# Minibinder variants against aminoglycoside N(6')-acetyltransferase type 1

Target, aminoglycoside N(6')-acetyltransferase type 1 from the Rhizobium/Agrobacterium group: MTLKPVSVRPLTSLDGEPWSRLRQALWPDQPADAHLVEIEEMLGGQGAVGYGYGAFDPEGELVAFAEVSIRAYANGCTSTPVPFLEGIFVEERSRRTGVAGQLLAQIESDLRNRGFVELCSDAEMHNTSSHLAHRQWGFVETERVIYFRKPLGT

Starting minibinder, 70 residues: QREKKEYMSFRELEEILREASGMTPAEVLRYFEENVGPGYQVRVFQAPKGTWILEVRNLARGRSRTWALP

Folding the sequences together gives this model.
Amino acid sequence: MTLKPVSVRPLTSLDGEPWSRLRQALWPDQPADAHLVEIEEMLGGQGAVGYGYGAFDPEGELVAFAEVSIRAYANGCTSTPVPFLEGIFVEERSRRTGVAGQLLAQIESDLRNRGFVELCSDAEMHNTSSHLAHRQWGFVETERVIYFRKPLGT
Amino acid sequence: QREKKEYMSFRELEEILREASGMTPAEVLRYFEENVGPGYQVRVFQAPKGTWILEVRNLARGRSRTWALP
């Protein structure tokens, strides 16, 4: 695999439109205006809301993003509070070129510099491609949870 | 009374939490259930070291926000 050259940096207010577009591709069931509001809240500098990172190609186009938050608690993690990978998305034409790994490497470096000792994440049980990707990125699976409910009718 | 929107911003969720200041964990759960829209799932539980955690899950993103309760 040949690594695609990208520049990785924190996203800024100038990145709002392309960030929102990739965010909508990752989470299509959330309306576009909700994505813009959440982006603006992250850009307001409050750590609890989260941080966005982008990967840019040599032409300056945003081809991938990731979001990290500092969660009060996460299953399977040893720290409280703990950094948590909330989302990561790579445009299809840039997939399998090492872009996600380059994003995560920069995020991990920044988190280590802030004194954090782990980065945590989760994935839906059925999302086997995400399970494989997390393992390739160096995450270790910790636990699986199955919830049950019994509707009692209306 | 608050309109129950399908999608709520982080600041709107924090406002609900601020309004619940001083409530017990059980009361916080009920208050959130009364004030968030149908696009959210709310849990309150105790983490292994005893801290009470509020978790609000956005069903459209499958992502949670968590807060430690005092």
């Amino acid at each position: 695999m040949t690594l695609k050259p990208v520049s990785v940096r924190p996203l800024t207010s100038l990145d709002g439109e392309p960030w929102s577009r990739l965010r909508q591709a990752l989470w299509p069931d959330q309306p576009a205006d909700a994505h813009l509001v959440e982006i603006e809240e992250m850009l307001g500098g409050q750590g609890a809301v989260g941080y966005g990172y982008g990967a840019f190609d040599p032409e300056g186009e945003l081809v991938a993003f990731a979001e990290v938050s500092i969660r009060a608690y996460a299953n399977g993690c040893t720290s409280t509070p703990v950094p948590f990978l909330e989302g990561i998305f790579v445009e299809e034409r840039s997939r399998r070129t090492g872009v996600a790994g380059q994003l995560l490497a920069q995020i991990e470096s920044d988190l280590r510099n802030r004194g954090f000792v782990e980065l945590c994440s989760d994935a839906e049980m059925h999302n086997t491609s995400s399970h494989l990707a997390h393992r390739q990125w160096g995450f270790v699976e910790t636990e699986r949870v199955i919830y049950f409910r019994k509707p009692l009718g209306t | 009374q608050r309109e129950k929107k399908e999608y709520m911003s982080f600041r709107e969720l924090e406002e609900i939490l601020r309004e619940a200041s001083g409530m017990t964990p059980a009361e916080v759960l009920r208050y959130f259930e009364e004030n968030v829209g149908p696009g959210y799932q709310v849990r309150v539980f105790q983490a292994p070291k005893g801290t009470w955690i509020l978790e609000v899950r956005n069903l459209a993103r499958g992502r949670s926000r968590t807060w430690a309760l005092p």

The site on the target combined acidic residues, including Glu38, Glu41 and Glu86, with packing surfaces on loops at Trp27, Ala48, Val49 and Tyr73. The starting binder met it with the beginning of helix 1, three strands and nearby loops.

All structures and effects on binding here were computed, not measured, and reflect how a model judged each predicted interface. Each mutant was built on and compared with the incumbent, the best design up to that point.

## 1. F10A + T66K

F10A + T66K was a much poorer predicted binder than the start. Binder Phe10, in helix 1, had rested against target Ala48 and Val49, while binder Thr66, in strand 3, hydrogen-bonded to the backbone of target Ala72. The mutant could not be placed reliably. Either removing the ring or replacing a short hydroxyl side chain with a long charged one could have been responsible.

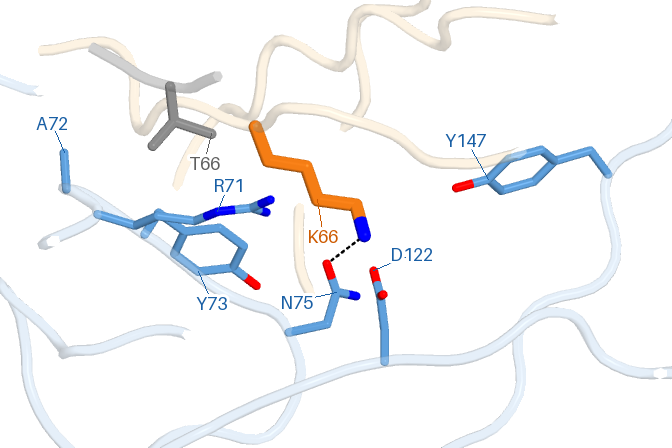
T66K is shown with the old side chain in gray, the new one in orange and target residues, including Arg71, Ala72 and Tyr73, in blue. Each close-up shows one of several predicted models, with close polar atoms joined by dashes; the text follows the consensus of the predictions, so the two can differ.

## 2. W67L

W67L was predicted to impair binding. At this strand 3 position, tryptophan and leucine both only grazed target Ala72, but binder Arg63 lost its packing against target Trp27. The large indole may have supported the interface indirectly by helping to position the strand.

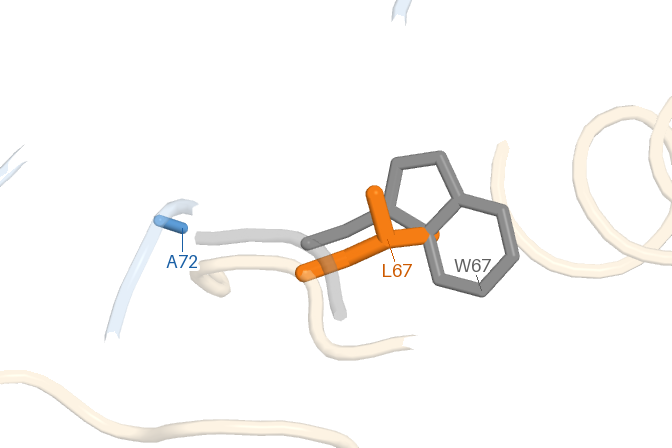
W67L is shown beside target Ala72.

## 3. F45W

The predicted effect of F45W was negative. Both rings lay against target Tyr73 from strand 1, so the larger one found no new partner, and binder Arg63 again came away from target Trp27. The extra bulk may have shifted how the binder's sheet sat on the target.

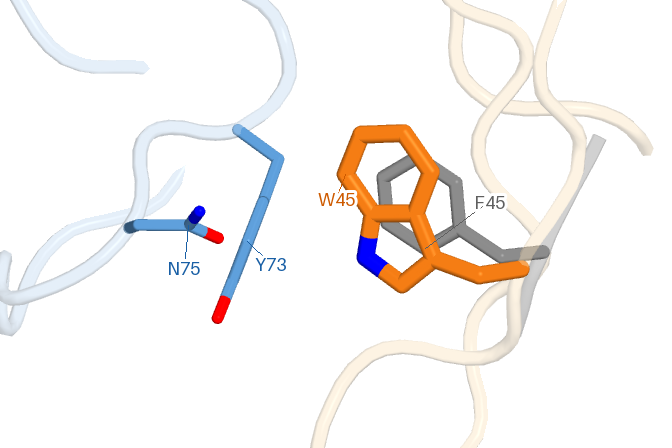
F45W is shown with target Tyr73 and Asn75.

## 4. Y7E + F45Y

Y7E + F45Y was predicted to impair binding severely. Binder Tyr7, in the loop before helix 1, had hydrogen-bonded to the backbone of target Asp29 and lain against target Gln30 and Pro31. No dependable arrangement emerged for the mutant. Glutamate may have been repelled by this acidic neighborhood, although the hydroxyl added to the ring facing target Tyr73 could also have contributed.

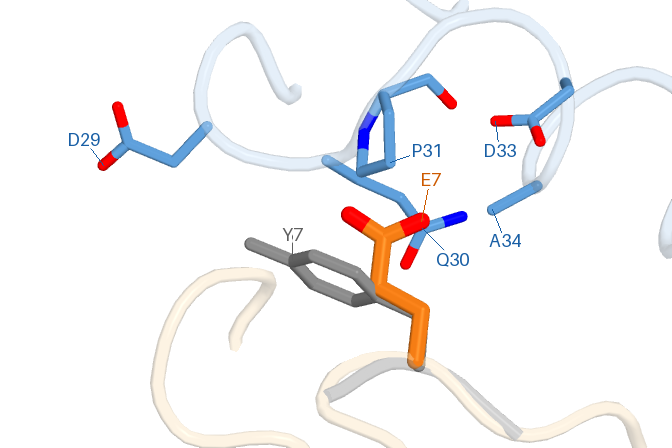
Y7E is shown near target Asp29, Gln30 and Pro31, with the mutant laid onto the incumbent's pose.

## 5. Y7S + F10W

Y7S + F10W gave a much poorer predicted binder. Its position on the target was too uncertain for contacts to be read. Serine removed the ring that had met target Gln30 and Pro31, and tryptophan may have been too bulky beside target Ala48 and Val49. The two effects could not be separated.

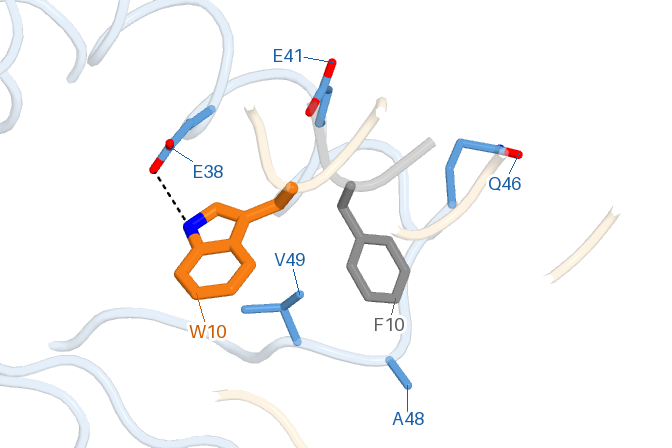
F10W is shown with target Glu38, Glu41, Gln46, Ala48 and Val49.

## 6. Y7T + R61T

Y7T + R61T left predicted binding about the same, and the start remained the incumbent. Binder Thr7 lacked the hydrogen bond to target Asp29 and touched target Pro31 and Ala34. In the loop between strands 2 and 3, replacing binder Arg61 removed both a salt bridge to target Glu38 and a close approach to the positive target Arg23. Binder Arg11 and Arg63 gained salt bridges to target Glu41 and Glu67, respectively, so gains and losses may have balanced.

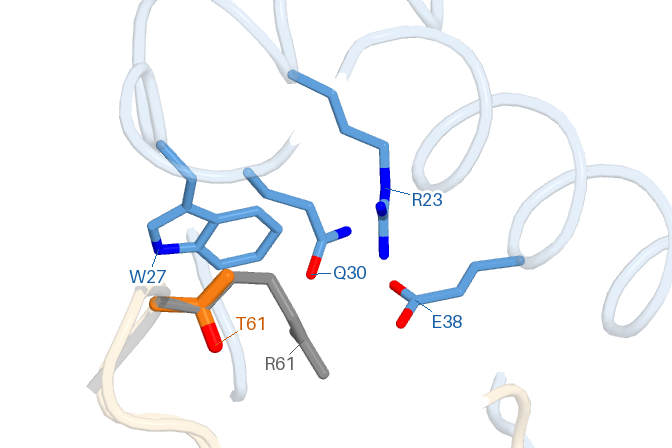
R61T is shown with target Arg23, Trp27, Gln30 and Glu38.

## 7. F10L

F10L was a poorer predicted binder. Leucine kept the backbone hydrogen bond to target Glu41 and the contact with target Val49, but no longer covered target Ala48. Binder Arg65 also lost its hydrogen bond to the backbone of target Val49. Hydrophobicity alone seemed insufficient here, with the reach and flat face of a ring fitting better.

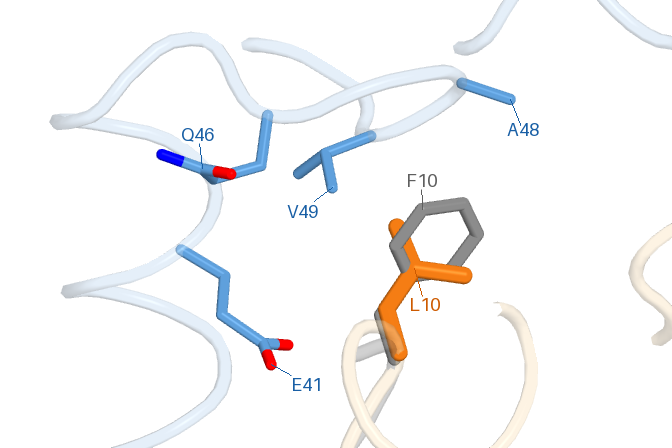
F10L is shown with target Glu41, Gln46, Ala48 and Val49.

## 8. Y7F

Y7F was predicted to improve binding, and this mutant became the incumbent. Without its hydroxyl, the binder's ring gave up the hydrogen bond to target Asp29 and settled against Ala34, Val37 and Glu38 on a target helix. Covering nonpolar surface there was probably worth more than a hydrogen bond for which water could compete.

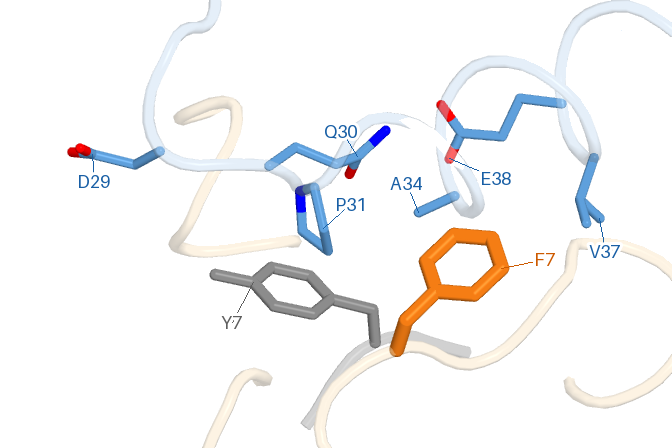
Y7F is shown with target Asp29, Gln30, Pro31, Ala34, Val37 and Glu38.

## 9. R61T + A68E

The predicted effect of R61T + A68E was positive, and both swaps were carried forward alongside Y7F. Binder Thr61 kept the backbone hydrogen bond to target Trp27 and the packing against target Trp27 and Gln30. It shed arginine's salt bridge to target Glu38 along with the unfavorable approach to target Arg23. Binder Glu68, in strand 3, only brushed target Ala72, as alanine had.

Elsewhere, binder Phe10 gained contact with target Glu38 and Glu41. Binder Arg63 exchanged target Arg71 for Arg23 as a like-charged neighbor and lost its bonds to target Glu86 and Asp122. Relief of repulsion at binder position 61 may have helped, but neither swap was tested alone, and R61T had brought no net gain when paired with Y7T.

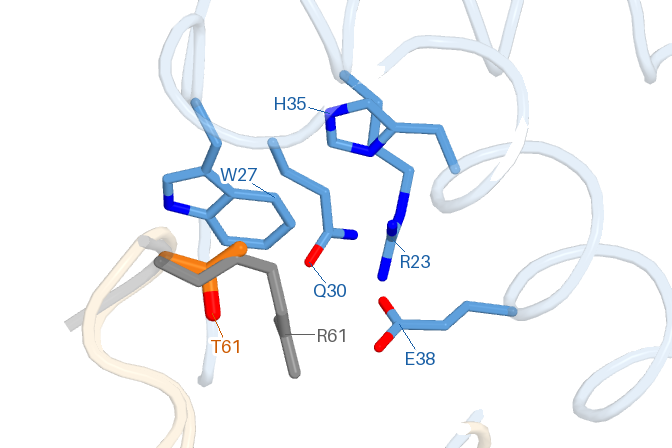
R61T is shown among target Arg23, Trp27, Gln30, His35 and Glu38.

## 10. T51E + R65Y

T51E + R65Y was a better predicted binder and took over as the incumbent. Binder Tyr65, in strand 3, lay against target Val49 as arginine had in the previous incumbent, and an aromatic ring plausibly suited that nonpolar side chain better. Binder Glu51, in strand 2, just reached target Thr80, whereas threonine had no lasting contact. Binder Glu55 gained a salt bridge to target Arg71, and binder Phe10 traded packing against target Glu38 and Glu41 for Ala48. The improvement could not be assigned to either swap alone.

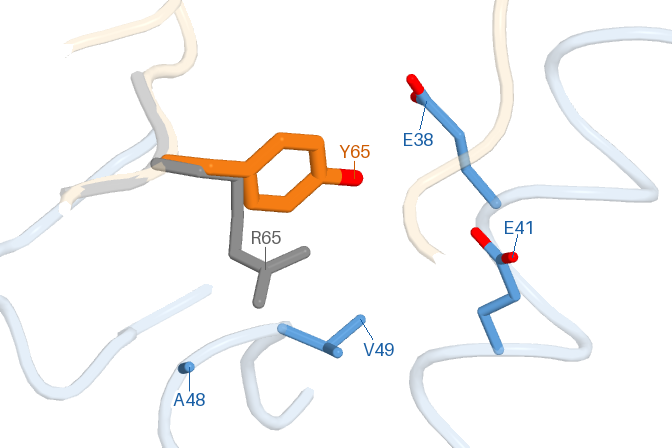
R65Y is shown with target Glu38, Glu41, Ala48 and Val49.

## 11. S21A

S21A was predicted to impair binding. Neither side chain at this binder loop position made lasting contact with the target, yet binder Phe7 left target Ala34, Val37 and Glu38. New hydrogen bonds from binder Tyr40 and Tyr65 to target Glu38, and packing of binder Trp67 against target Ala48, did not compensate. The serine may have helped maintain the binder's own shape.

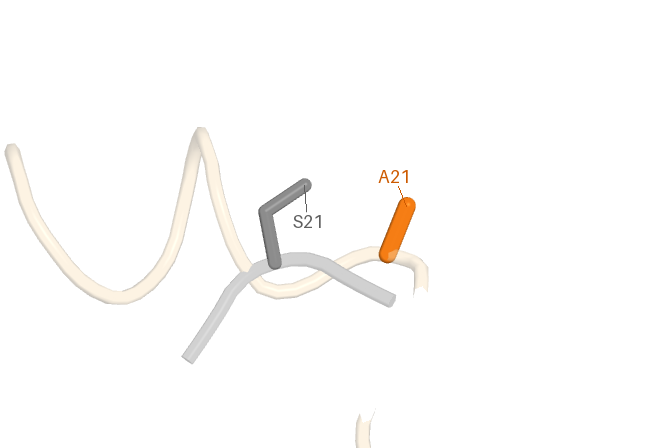
S21A is shown with the old binder laid onto the new pose and no target residue near enough to draw.

## 12. S9R + P48Y

The predicted effect of S9R + P48Y was strongly negative. Both binder positions were in loops: Ser9 had skimmed target Val37 and Glu41, and Pro48 had sat against target Tyr73. The mutant had no trustworthy placement. Crowding by the larger side chains or loss of proline's rigidity could explain the result.

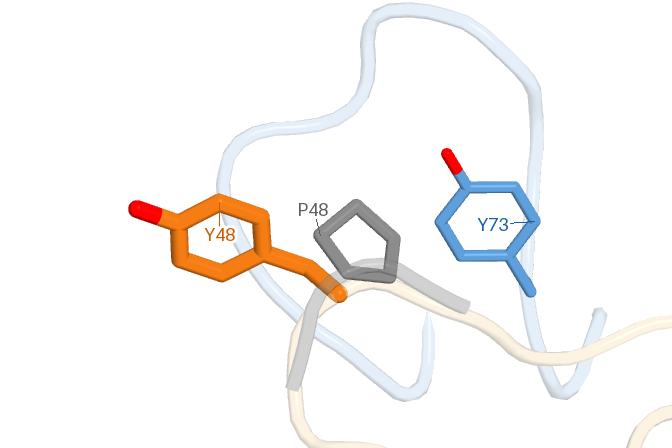
P48Y is shown beside target Tyr73, with the mutant laid onto the incumbent's pose.

## 13. R63V + S64Q

R63V + S64Q made a much poorer predicted binder. In strand 3, binder Val63 still touched target Trp27 and Glu86 and avoided repulsion from target Arg23, but lacked arginine's salt bridge to target Glu67 and hydrogen bond to the backbone of target Val49. Binder Gln64 lost serine's backbone hydrogen bond to target Glu86 and leaned on target Arg71, which parted from binder Glu55 and Thr66. Losing a positive charge among acidic residues was a plausible cost, though either swap could have been responsible.

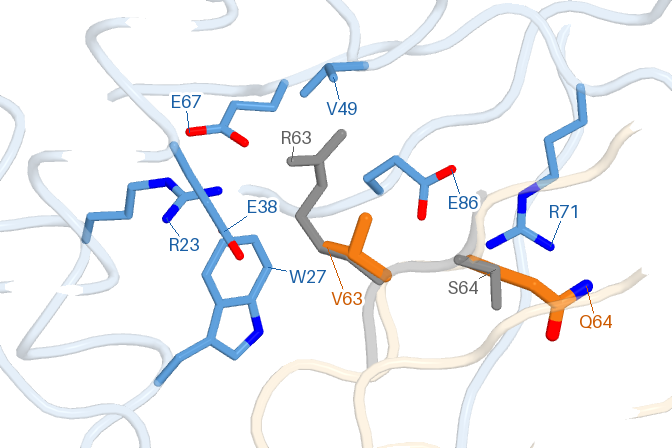
R63V + S64Q is shown with target residues including Trp27, Val49, Glu67, Arg71 and Glu86.

## 14. R11K + T61P

R11K + T61P had a negative predicted effect. Binder Lys11, in helix 1, preserved the backbone hydrogen bond to target Glu41. Binder Pro61 lost the backbone hydrogen bond to target Trp27 and most of threonine's packing, consistent with proline's restricted backbone and missing amide hydrogen. Binder Phe7 also slid from the target helix to target Asp29 and Pro31, while binder Arg63 gained a salt bridge to target Glu86. The contacts changed more at the proline, but its effect was not isolated.

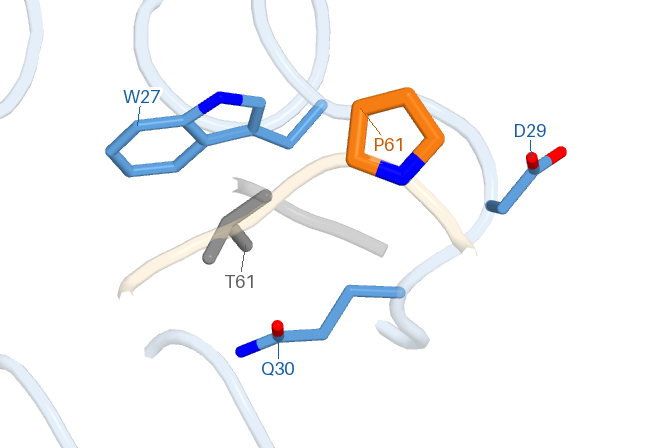
T61P is shown with target Trp27, Asp29 and Gln30.

## 15. F10Y + E12D

The predicted effect of F10Y + E12D was roughly neutral, and neither swap was kept. Binder Tyr10 reproduced phenylalanine's contacts with target Glu41, Ala48 and Val49, while binder position 12, also in helix 1, had no steady partner before or after. Binder Tyr65 came off target Val49. The patch seemed to accept a six-membered aromatic ring with or without a hydroxyl.

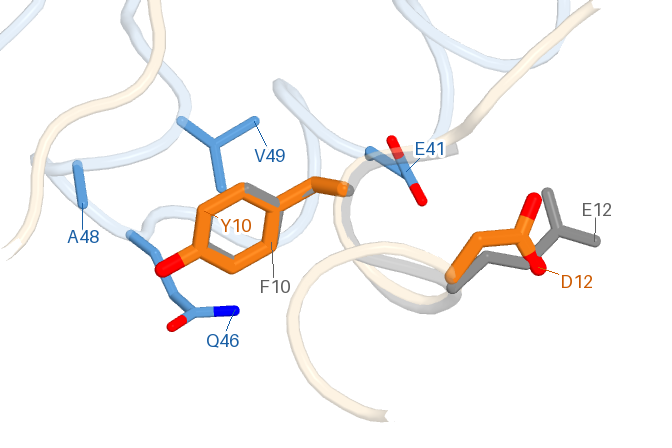
F10Y + E12D is shown with target Glu41, Gln46, Ala48 and Val49.

## 16. F7M + N58H

F7M + N58H was predicted to impair binding greatly. Binder Phe7 had nestled against target Gln30, Ala34, Val37 and Glu38, and binder Asn58, in strand 2, had hydrogen-bonded to the same Gln30. The mutant complex could not be modelled with confidence. Flexible methionine may have replaced the ring poorly, or histidine may have been unable to match asparagine's hydrogen-bond geometry.

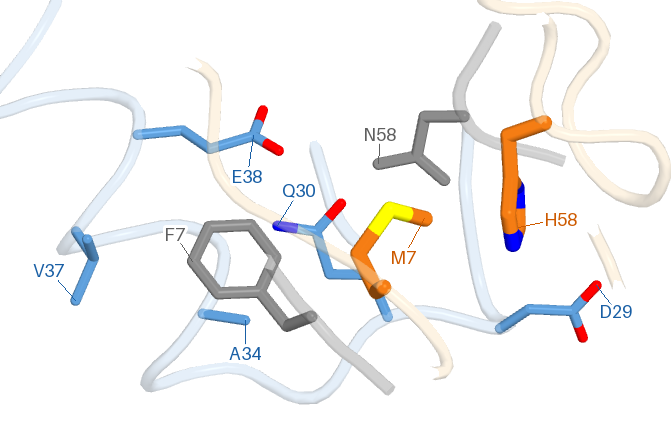
F7M + N58H is shown with target Asp29, Gln30, Ala34, Val37 and Glu38.

## 17. Q46R + W67Y

Q46R + W67Y was a far poorer predicted binder. Binder position 46, in strand 1, had no persistent target contact in either form, and binder Tyr67 only grazed target Ala72, like tryptophan. The salt bridge from binder Glu55 to target Arg71 disappeared, as did the backbone hydrogen bond from binder Ser64 to target Glu86. Contacts at the swapped positions did not explain so large a drop, although a structural role for binder Trp67 would fit both this mutant and W67L.

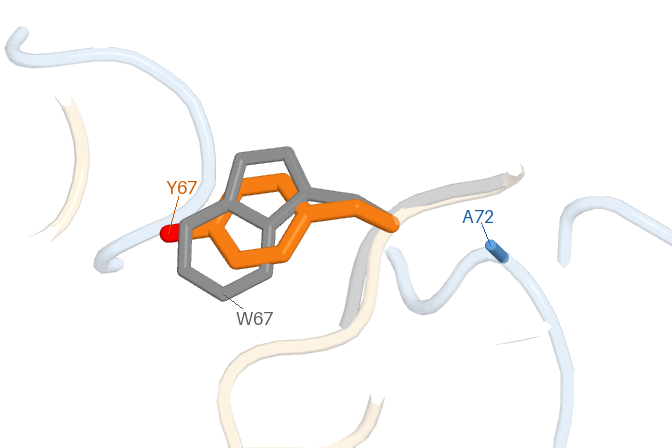
W67Y is shown beside target Ala72.

## 18. E68L

E68L left predicted binding essentially unchanged and was not kept. Leucine, like glutamate, made only glancing contact with target Ala72, suggesting that binder position 68 did not need a charge. Binder Glu55, Ser64 and Tyr65 lost their respective contacts with target Arg71, Glu86 and Val49 at no evident cost. Those contacts were therefore unlikely to explain the earlier gains and losses by themselves.

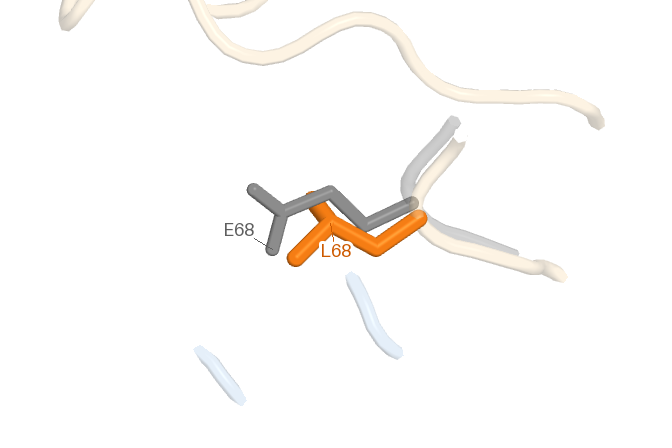
E68L is shown with no target residue close enough to draw.

## The best design

Mutant 10, carrying Y7F + T51E + R61T + R65Y + A68E relative to the start, was the best overall. It was a much better predicted binder than the starting design, and its interface was modelled with confidence.

Final sequence: QREKKEFMSFRELEEILREASGMTPAEVLRYFEENVGPGYQVRVFQAPKGEWILEVRNLATGRSYTWELP

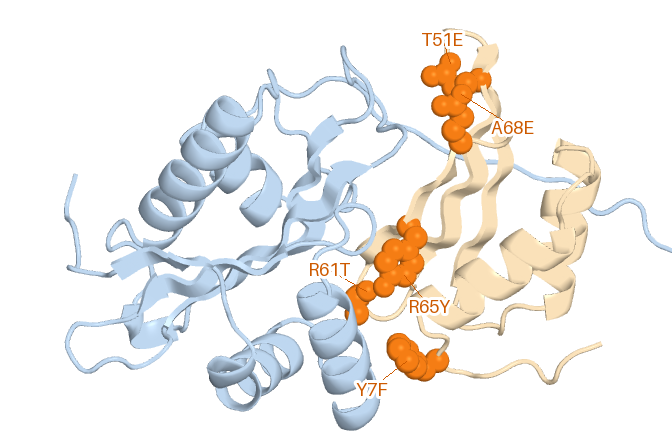
The whole final complex is shown with the target in pale blue, the binder in pale orange and the side chains that differ from the start as orange spheres.

## What this target wants from a binder

The predictions favored aromatic rings around the start of binder helix 1. Phenylalanine at binder position 7, against target Ala34, Val37 and Glu38, gave the only gain traced to a single swap. At binder position 10, phenylalanine or tyrosine covered target Ala48 and Val49, where leucine fell short. On strand 1, binder Phe45 was preferred to tryptophan against target Tyr73.

Farther along the binder, the favored designs had a small, uncharged Thr61 with its backbone bonded to target Trp27, a positive Arg63 reaching the target's acidic residues, and Tyr65 beside target Val49. These preferences all came from paired swaps and were less certain. Binder position 68 accepted glutamate or leucine.

The predictions argued against replacing binder Trp67 or Ser21, despite their minimal contact with the target. They also disfavored pairs of swaps that put glutamate, serine or methionine at binder position 7, alanine or tryptophan at 10, or proline at 61, and pairs that replaced binder Pro48, Asn58, Arg63, Ser64 or Thr66.